The target is the bacterial SsrA-binding protein.

Target sequence: MSAEISVNRKALRDYHILERFEAGLELKGTEVKSIRLGLANINNAFARVENGQAYVYDIDIQPYVRASFEQHESKRIRRLLLHKQEIDRLFGQTQIKGHTLVALRLYWKDARVKIEIAVGKGKEAGDKRQDLKAKATKRETDREVARFNKKHA

Starting binder sequence: DLGLILAEAYNLADRLAYSLKRGDAPDKEAIMRRIGSKLRKIRNDPDKYGDLVAYMRENLSPEDVEFILSQ

Structure prediction before any mutation:
Amino acid sequence: MSAEISVNRKALRDYHILERFEAGLELKGTEVKSIRLGLANINNAFARVENGQAYVYDIDIQPYVRASFEQHESKRIRRLLLHKQEIDRLFGQTQIKGHTLVALRLYWKDARVKIEIAVGKGKEAGDKRQDLKAKATKRETDREVARFNKKHA
Amino acid sequence: DLGLILAEAYNLADRLAYSLKRGDAPDKEAIMRRIGSKLRKIRNDPDKYGDLVAYMRENLSPEDVEFILSQ
């Protein structure tokens, strides 16, 4: 049974969607609890491929209020669970000018959280803003990805 | 809450399966024991239990599945 958790309506409005991918999402237990309570928002979420892995940015999963001792950072960078072929395809798409990776929706597929990642081509007005946002975020991304990999290695 | 237990179990299974494919599965046994604990809590729902076990057999090695089931 599929049920939508959150939809990125701005991305659907602002981009021509060229290709869609269903991915898993690497979540902490407290994030699963928050998502089940409806406390997730995917507006403005986007993805990048770094060092052979795909990551999603700016998903807002609010902290679980009754968490015991572990809490998650609401907008932390999260790893996308994709097959290697899909990651390679996404990486190739990021090399094409005007193409970007956006997150379109977050949903339940039965008991599993899934996220739809899309290759989008910005409609005229969005291309330069998108490129500038991606460049500004990349430096922060590299630092946080390194932290994530060290913590989980 | 059965729904939450299932969501947590599938999340752990997905994390484990993905980490093993990358060759970076620290705490493999701890994660497997946590999945086993979740399975015990849903044992009285044979459809949901069976679905999760089938999912694990598709995504994990037979050896790892048997370890999880033995917990």

Every structure and outcome here is a computed prediction, untested by experiment.

The first trial makes the binder substitutions Tyr18Thr and Arg22Tyr, and the variant is predicted to bind far less tightly than the starting design, our incumbent. Tyr18, in helix 1, hydrogen-bonds to target Gln53 and rests against target Arg79, Leu81 and Leu82, while binder Arg22 only grazes the surface. The variant cannot be placed reliably. Threonine may be too small to cover those leucines, though either substitution could be responsible.

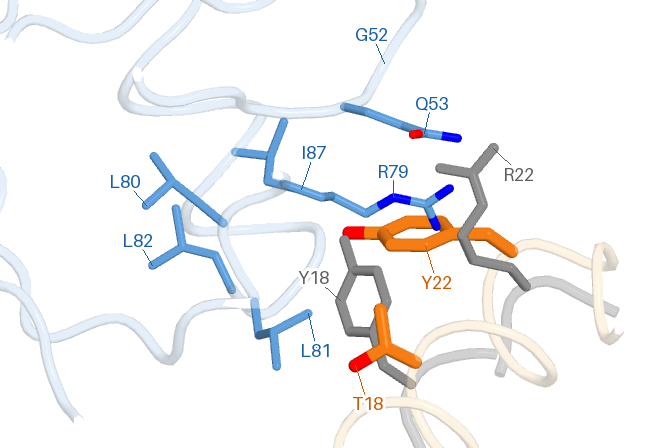
Tyr18Thr and Arg22Tyr, with old side chains in gray, new ones in orange, and target residues including Gln53, Arg79, Leu81 and Leu82 in blue. These views use one predicted model apiece and draw its polar contacts as dashes; the discussion ignores those that don't recur across predictions.

Per the model, Asp14Gln with Tyr55Phe probably leaves recognition of the target intact. Gln14, in helix 1, makes fuller contact with target Leu81. Phe55, in helix 3, stays against target Arg112 but lacks the hydroxyl that hydrogen-bonded to it. Binder Glu8 gains a salt bridge to target Lys33, and binder Arg15 a hydrogen bond to the target's Leu27 backbone. Gains and losses may cancel, and the incumbent stays.

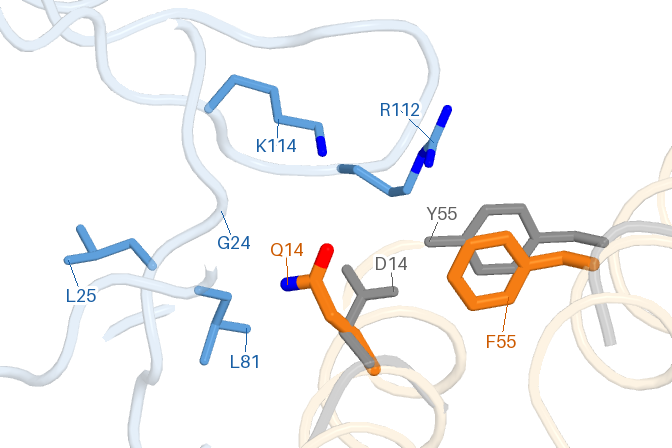
Asp14Gln and Tyr55Phe, with target Leu81, Arg112 and Lys114.

For Glu8Lys with Tyr18Phe, predicted affinity shows no real departure from the incumbent, which is retained. Binder Lys8 keeps contact with target Val32 and adds Gly29. Phe18 lets go of target Gln53 and Arg79 but still covers Leu81 and Leu82, suggesting that the ring matters more than its hydroxyl.

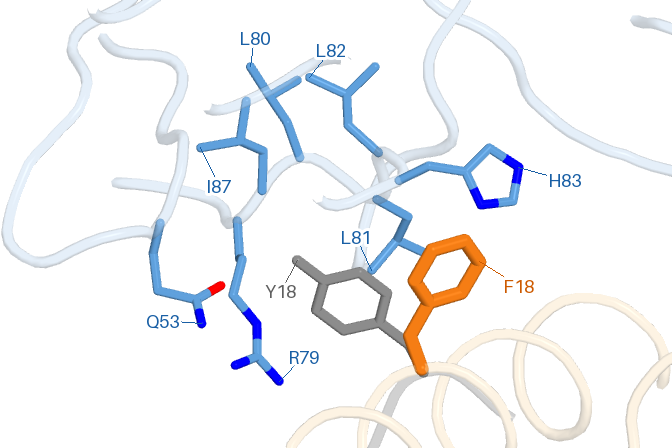
Tyr18Phe, with target Gln53, Arg79, Leu81 and Leu82.

Ala7Pro with Arg22Thr appears highly detrimental to modelled binding. Binder Ala7 sits against target Trp108, and no dependable arrangement emerges for the variant. Proline lacks the backbone hydrogen that a helix needs and may distort helix 1, although its effect is not separated from that of Thr22.

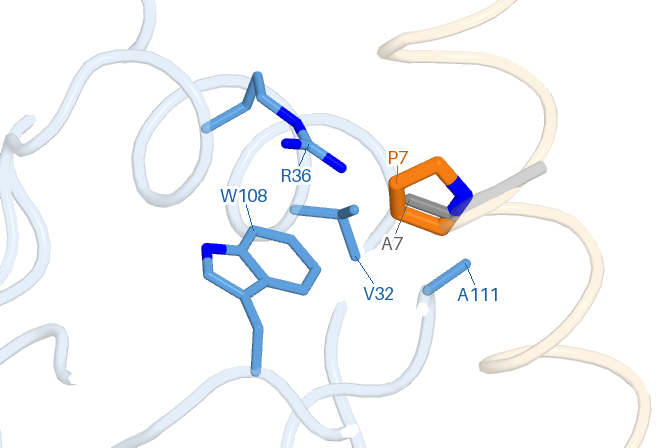
Ala7Pro, with target Val32, Trp108 and Ala111.

Given Asp14Glu and Ser19Asn, the model expects improved binding. Both original side chains only skim the target. Glu14, longer by a methylene, lies against target Leu81 and forms a salt bridge with Lys114, while Asn19 hydrogen-bonds to target Arg79. Binder Leu6 also meets target Ala111, though binder Tyr55 loses its hydrogen bond to target Arg112. Better reach toward basic residues plausibly explains the joint gain, and this variant becomes the incumbent.

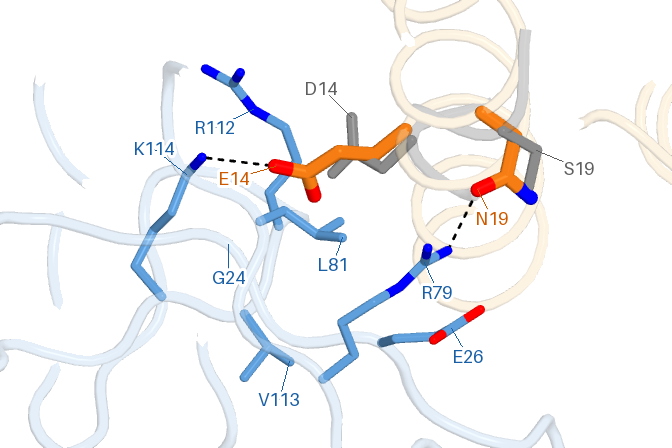
Asp14Glu and Ser19Asn, with target Arg79, Leu81 and Lys114.

The computed effect of Leu4Val with Asn11Thr on affinity is strongly detrimental. Both helix 1 positions lose contact with target Val32, and Thr11, though still touching target Leu27, lacks asparagine's hydrogen bond to its backbone. These shorter, beta-branched residues probably reach less well, and they also tend to suit helices poorly.

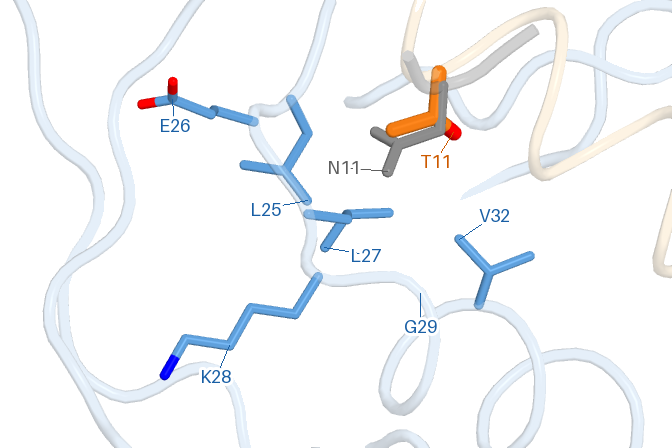
Asn11Thr, with target Leu27 and Val32.

The variant carrying Leu6Arg and Glu14Gly is predicted to bind much less tightly than the incumbent, and its position on the target is uncertain. Glycine cannot reproduce Glu14's contacts with target Leu81 and Lys114 and may loosen the helix. Arginine introduces charge where binder Leu6 touches the nonpolar target Ala111. Either change could hurt.

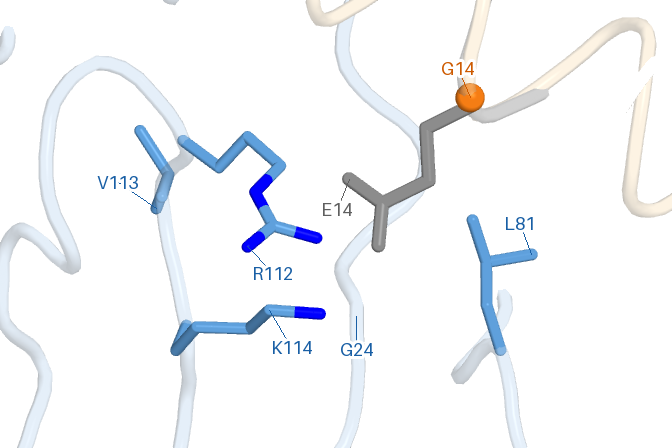
Glu14Gly, overlaid on the earlier design's pose, with target Leu81, Arg112 and Lys114.

Per the model, Ala7Trp with Arg22Thr probably impairs recognition severely. Trp7 meets target Leu27, Gly29 and Val32 instead of Trp108, and Thr22 gives up the hydrogen bond that the incumbent's Arg22 makes to the target's Gly52 backbone. Binder Leu4 also loses target Lys33 and Arg36, and binder Leu6 loses target Ala111, suggesting that the bulky ring displaces the start of helix 1.

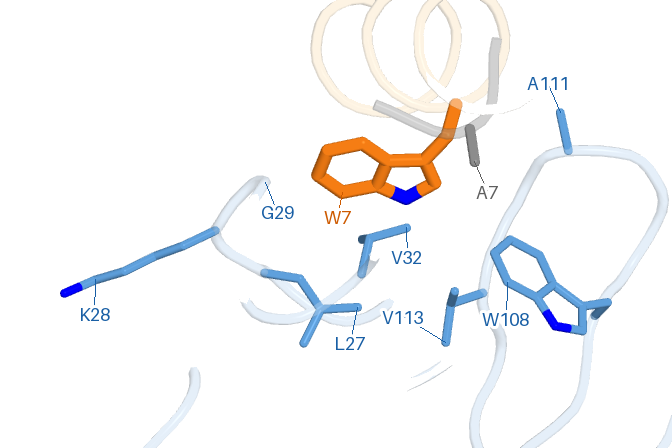
Ala7Trp, with target Leu27, Gly29, Val32 and Trp108.

For Ala7Ile with Tyr55Ile, predicted affinity declines steeply from the incumbent. Ile7 keeps target Trp108 and adds Val32 and Ala111, but binder Leu4 loses target Val32, and Ile55 scarcely reaches target Arg112. Crowding at position 7, loss of the ring at 55, or both may outweigh the added contacts.

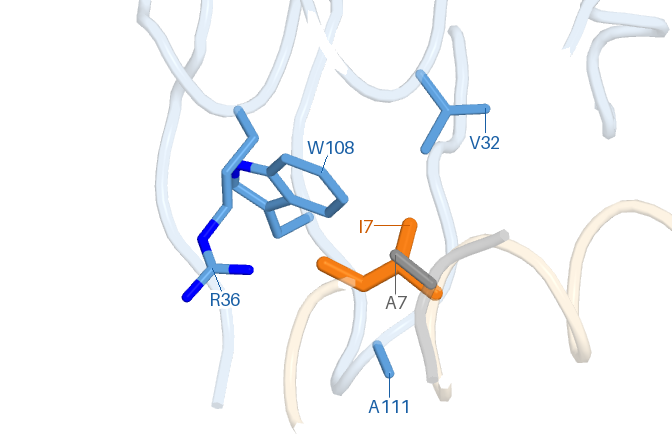
Ala7Ile, with target Val32, Trp108 and Ala111.

Asn11Arg with Glu14Asp appears very harmful to predicted binding. Without a trustworthy complex, only the old contacts guide us. Arginine may be too long to replace Asn11 against the target's Leu27 backbone, and aspartate restores the short side chain that made no salt bridge to target Lys114 in the starting design.

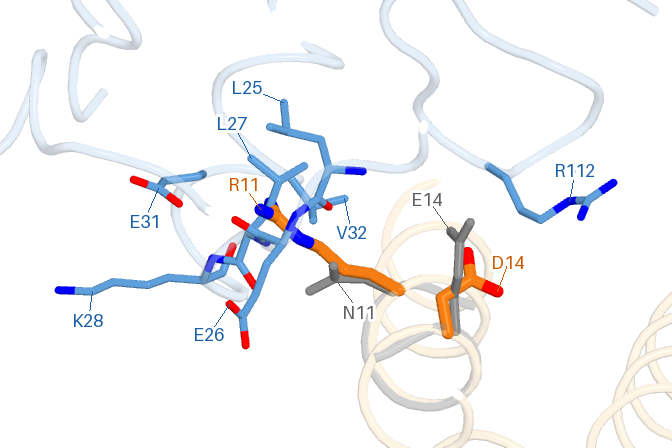
Asn11Arg and Glu14Asp, overlaid on the earlier design's pose, with target Leu27, Val32 and Arg112.

Given Asn11Phe and Tyr18Trp, the model expects greatly diminished binding and finds no convincing placement. Phenylalanine's side chain cannot hydrogen-bond to target Leu27, and tryptophan may fit over target Leu81 and Leu82 less well than tyrosine. Their contributions cannot be separated.

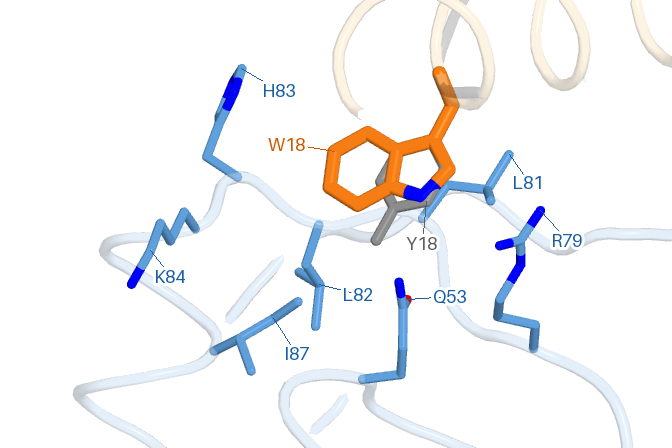
Tyr18Trp, overlaid on the earlier design's pose, with target Gln53, Arg79, Leu81 and Leu82.

The expected effect of Leu4Met with Glu14Leu on affinity is heavily detrimental. In the incumbent, Leu4 lies against target Val32, Lys33 and Arg36, and Glu14 pairs with target Lys114. The new contacts are uncertain, but leucine cannot form that salt bridge, and flexible methionine may fit less snugly.

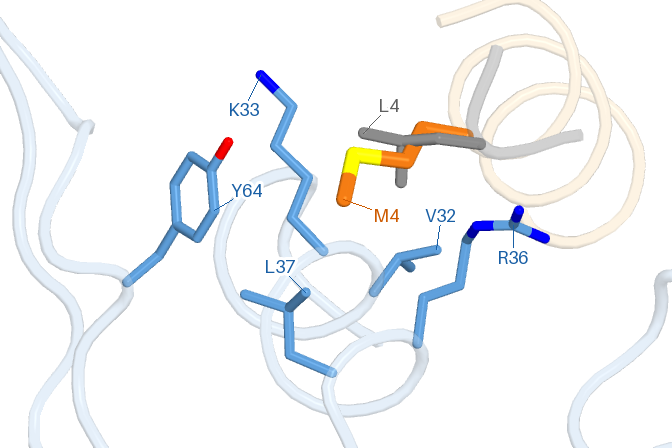
Leu4Met, with target Val32, Lys33 and Arg36.

With Leu4Phe and Glu14Gly, the binder is predicted to hold the target far less tightly than the incumbent does. No reliable binding mode emerges. Glycine again removes the carboxylate that pairs with target Lys114, so we cannot tell whether a ring at binder position 4 would be tolerated alone.

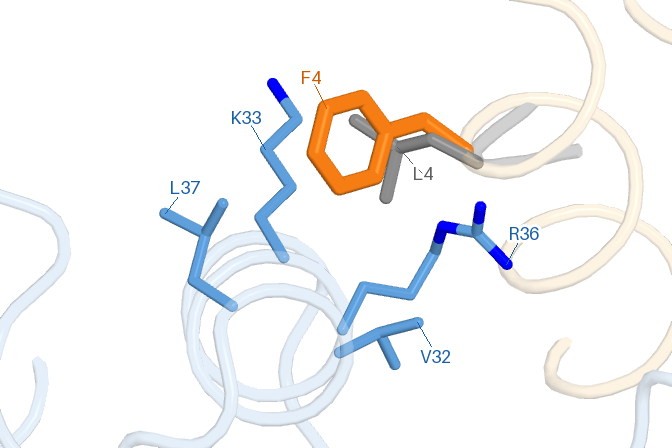
Leu4Phe, with target Val32, Lys33, Arg36 and Leu37.

According to the model, Leu4Lys with Glu8Thr probably weakens recognition greatly. Lys4 retains target Lys33 and Arg36 and hydrogen-bonds to target Tyr64, while binder Asn11 gains a hydrogen bond to the target's Leu25 backbone. However, Lys4 leaves target Val32, which Thr8 only brushes. Uncovering that valine and placing positive charge beside basic residues may cost more than the new bonds repay.

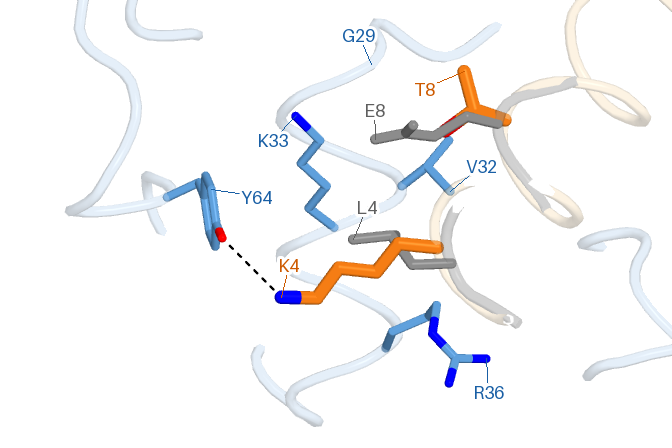
Leu4Lys and Glu8Thr, with target Val32, Lys33, Arg36 and Tyr64.

For Ala7Leu with Glu14Lys, computed affinity falls far below the incumbent's. The binder's placement is unresolved. Leucine may crowd the space beside target Trp108, while lysine likely turns attraction to target Lys114 into repulsion.

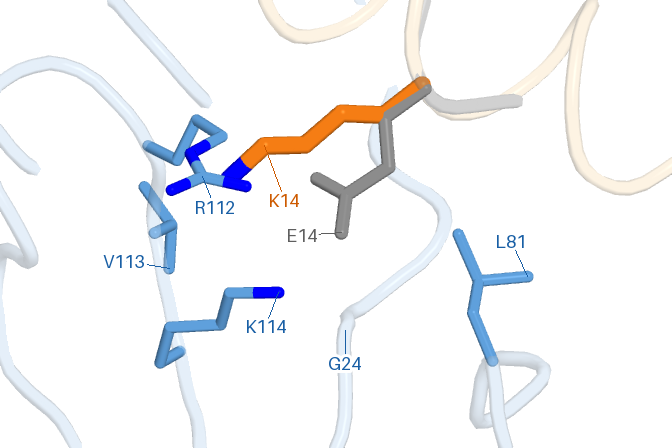
Glu14Lys, overlaid on the earlier design's pose, with target Leu81, Arg112 and Lys114.

Glu8Leu with Tyr55Trp appears beneficial to predicted binding, and both are carried forward. Leu8 contacts target Gly29 as well as Val32, and Trp55 remains against target Arg112. Binder Glu14 shifts from target Leu81 to Arg112, and binder Leu4 releases target Val32. A nonpolar partner for the valine and a broader ring for the arginine could each help, but neither is tested alone.

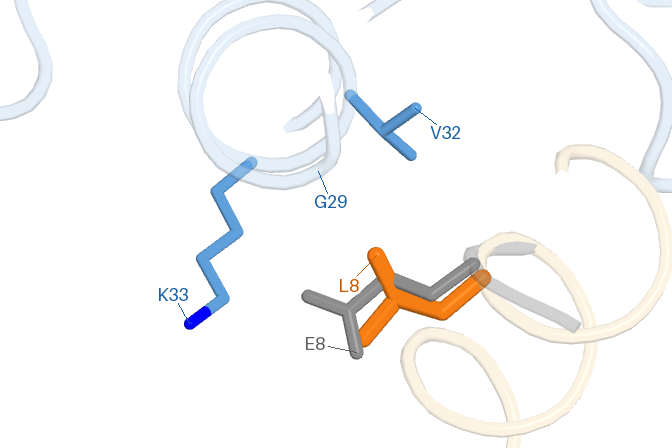
Glu8Leu, with target Gly29, Val32 and Lys33.

This last incumbent is the best design overall. It carries Glu8Leu, Asp14Glu, Ser19Asn and Tyr55Trp, and is predicted to bind far better than the start.

Final binder sequence: DLGLILALAYNLAERLAYNLKRGDAPDKEAIMRRIGSKLRKIRNDPDKYGDLVAWMRENLSPEDVEFILSQ

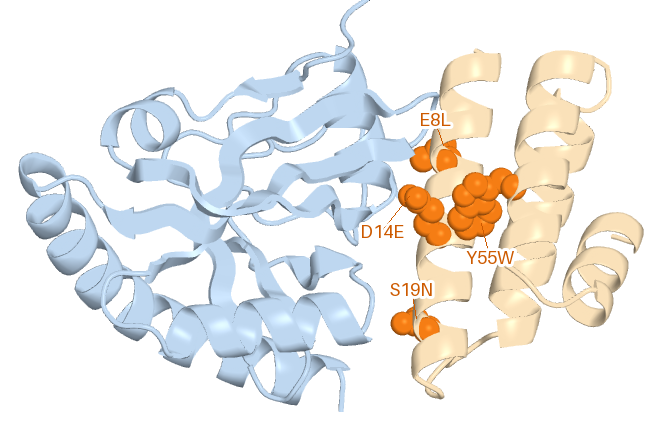
The final complex, with the target in pale blue, the binder in pale orange, and side chains that differ from the start as orange spheres.

Against this target, the predictions favor an interface carried by helix 1, with the caution that substitutions always come in pairs. Near the start of that helix, they favor leucine at 4 against target Lys33 and Arg36, a small alanine at 7 beside target Trp108, and leucine at 8 over target Gly29 and Val32. Binder Asn11 supplies a compact amide for the target's Leu27 backbone.

Further along, they favor glutamate at 14, long enough to pair with target Arg112 and Lys114, and tyrosine or phenylalanine at 18 over target Leu81 and Leu82. Binder Asn19 and Arg22 provide hydrogen bonds to target Arg79 and Gly52, respectively. From helix 3, an aromatic residue at 55, tryptophan in the best design, covers target Arg112.

The predictions disfavor designs with proline or bulk at 7, replacements for Leu4 or Asn11, threonine or tryptophan at 18, loss of glutamate at 14, or loss of the ring at 55. Added positive charge at 4 or 14, facing the target's basic side chains, also seems best avoided.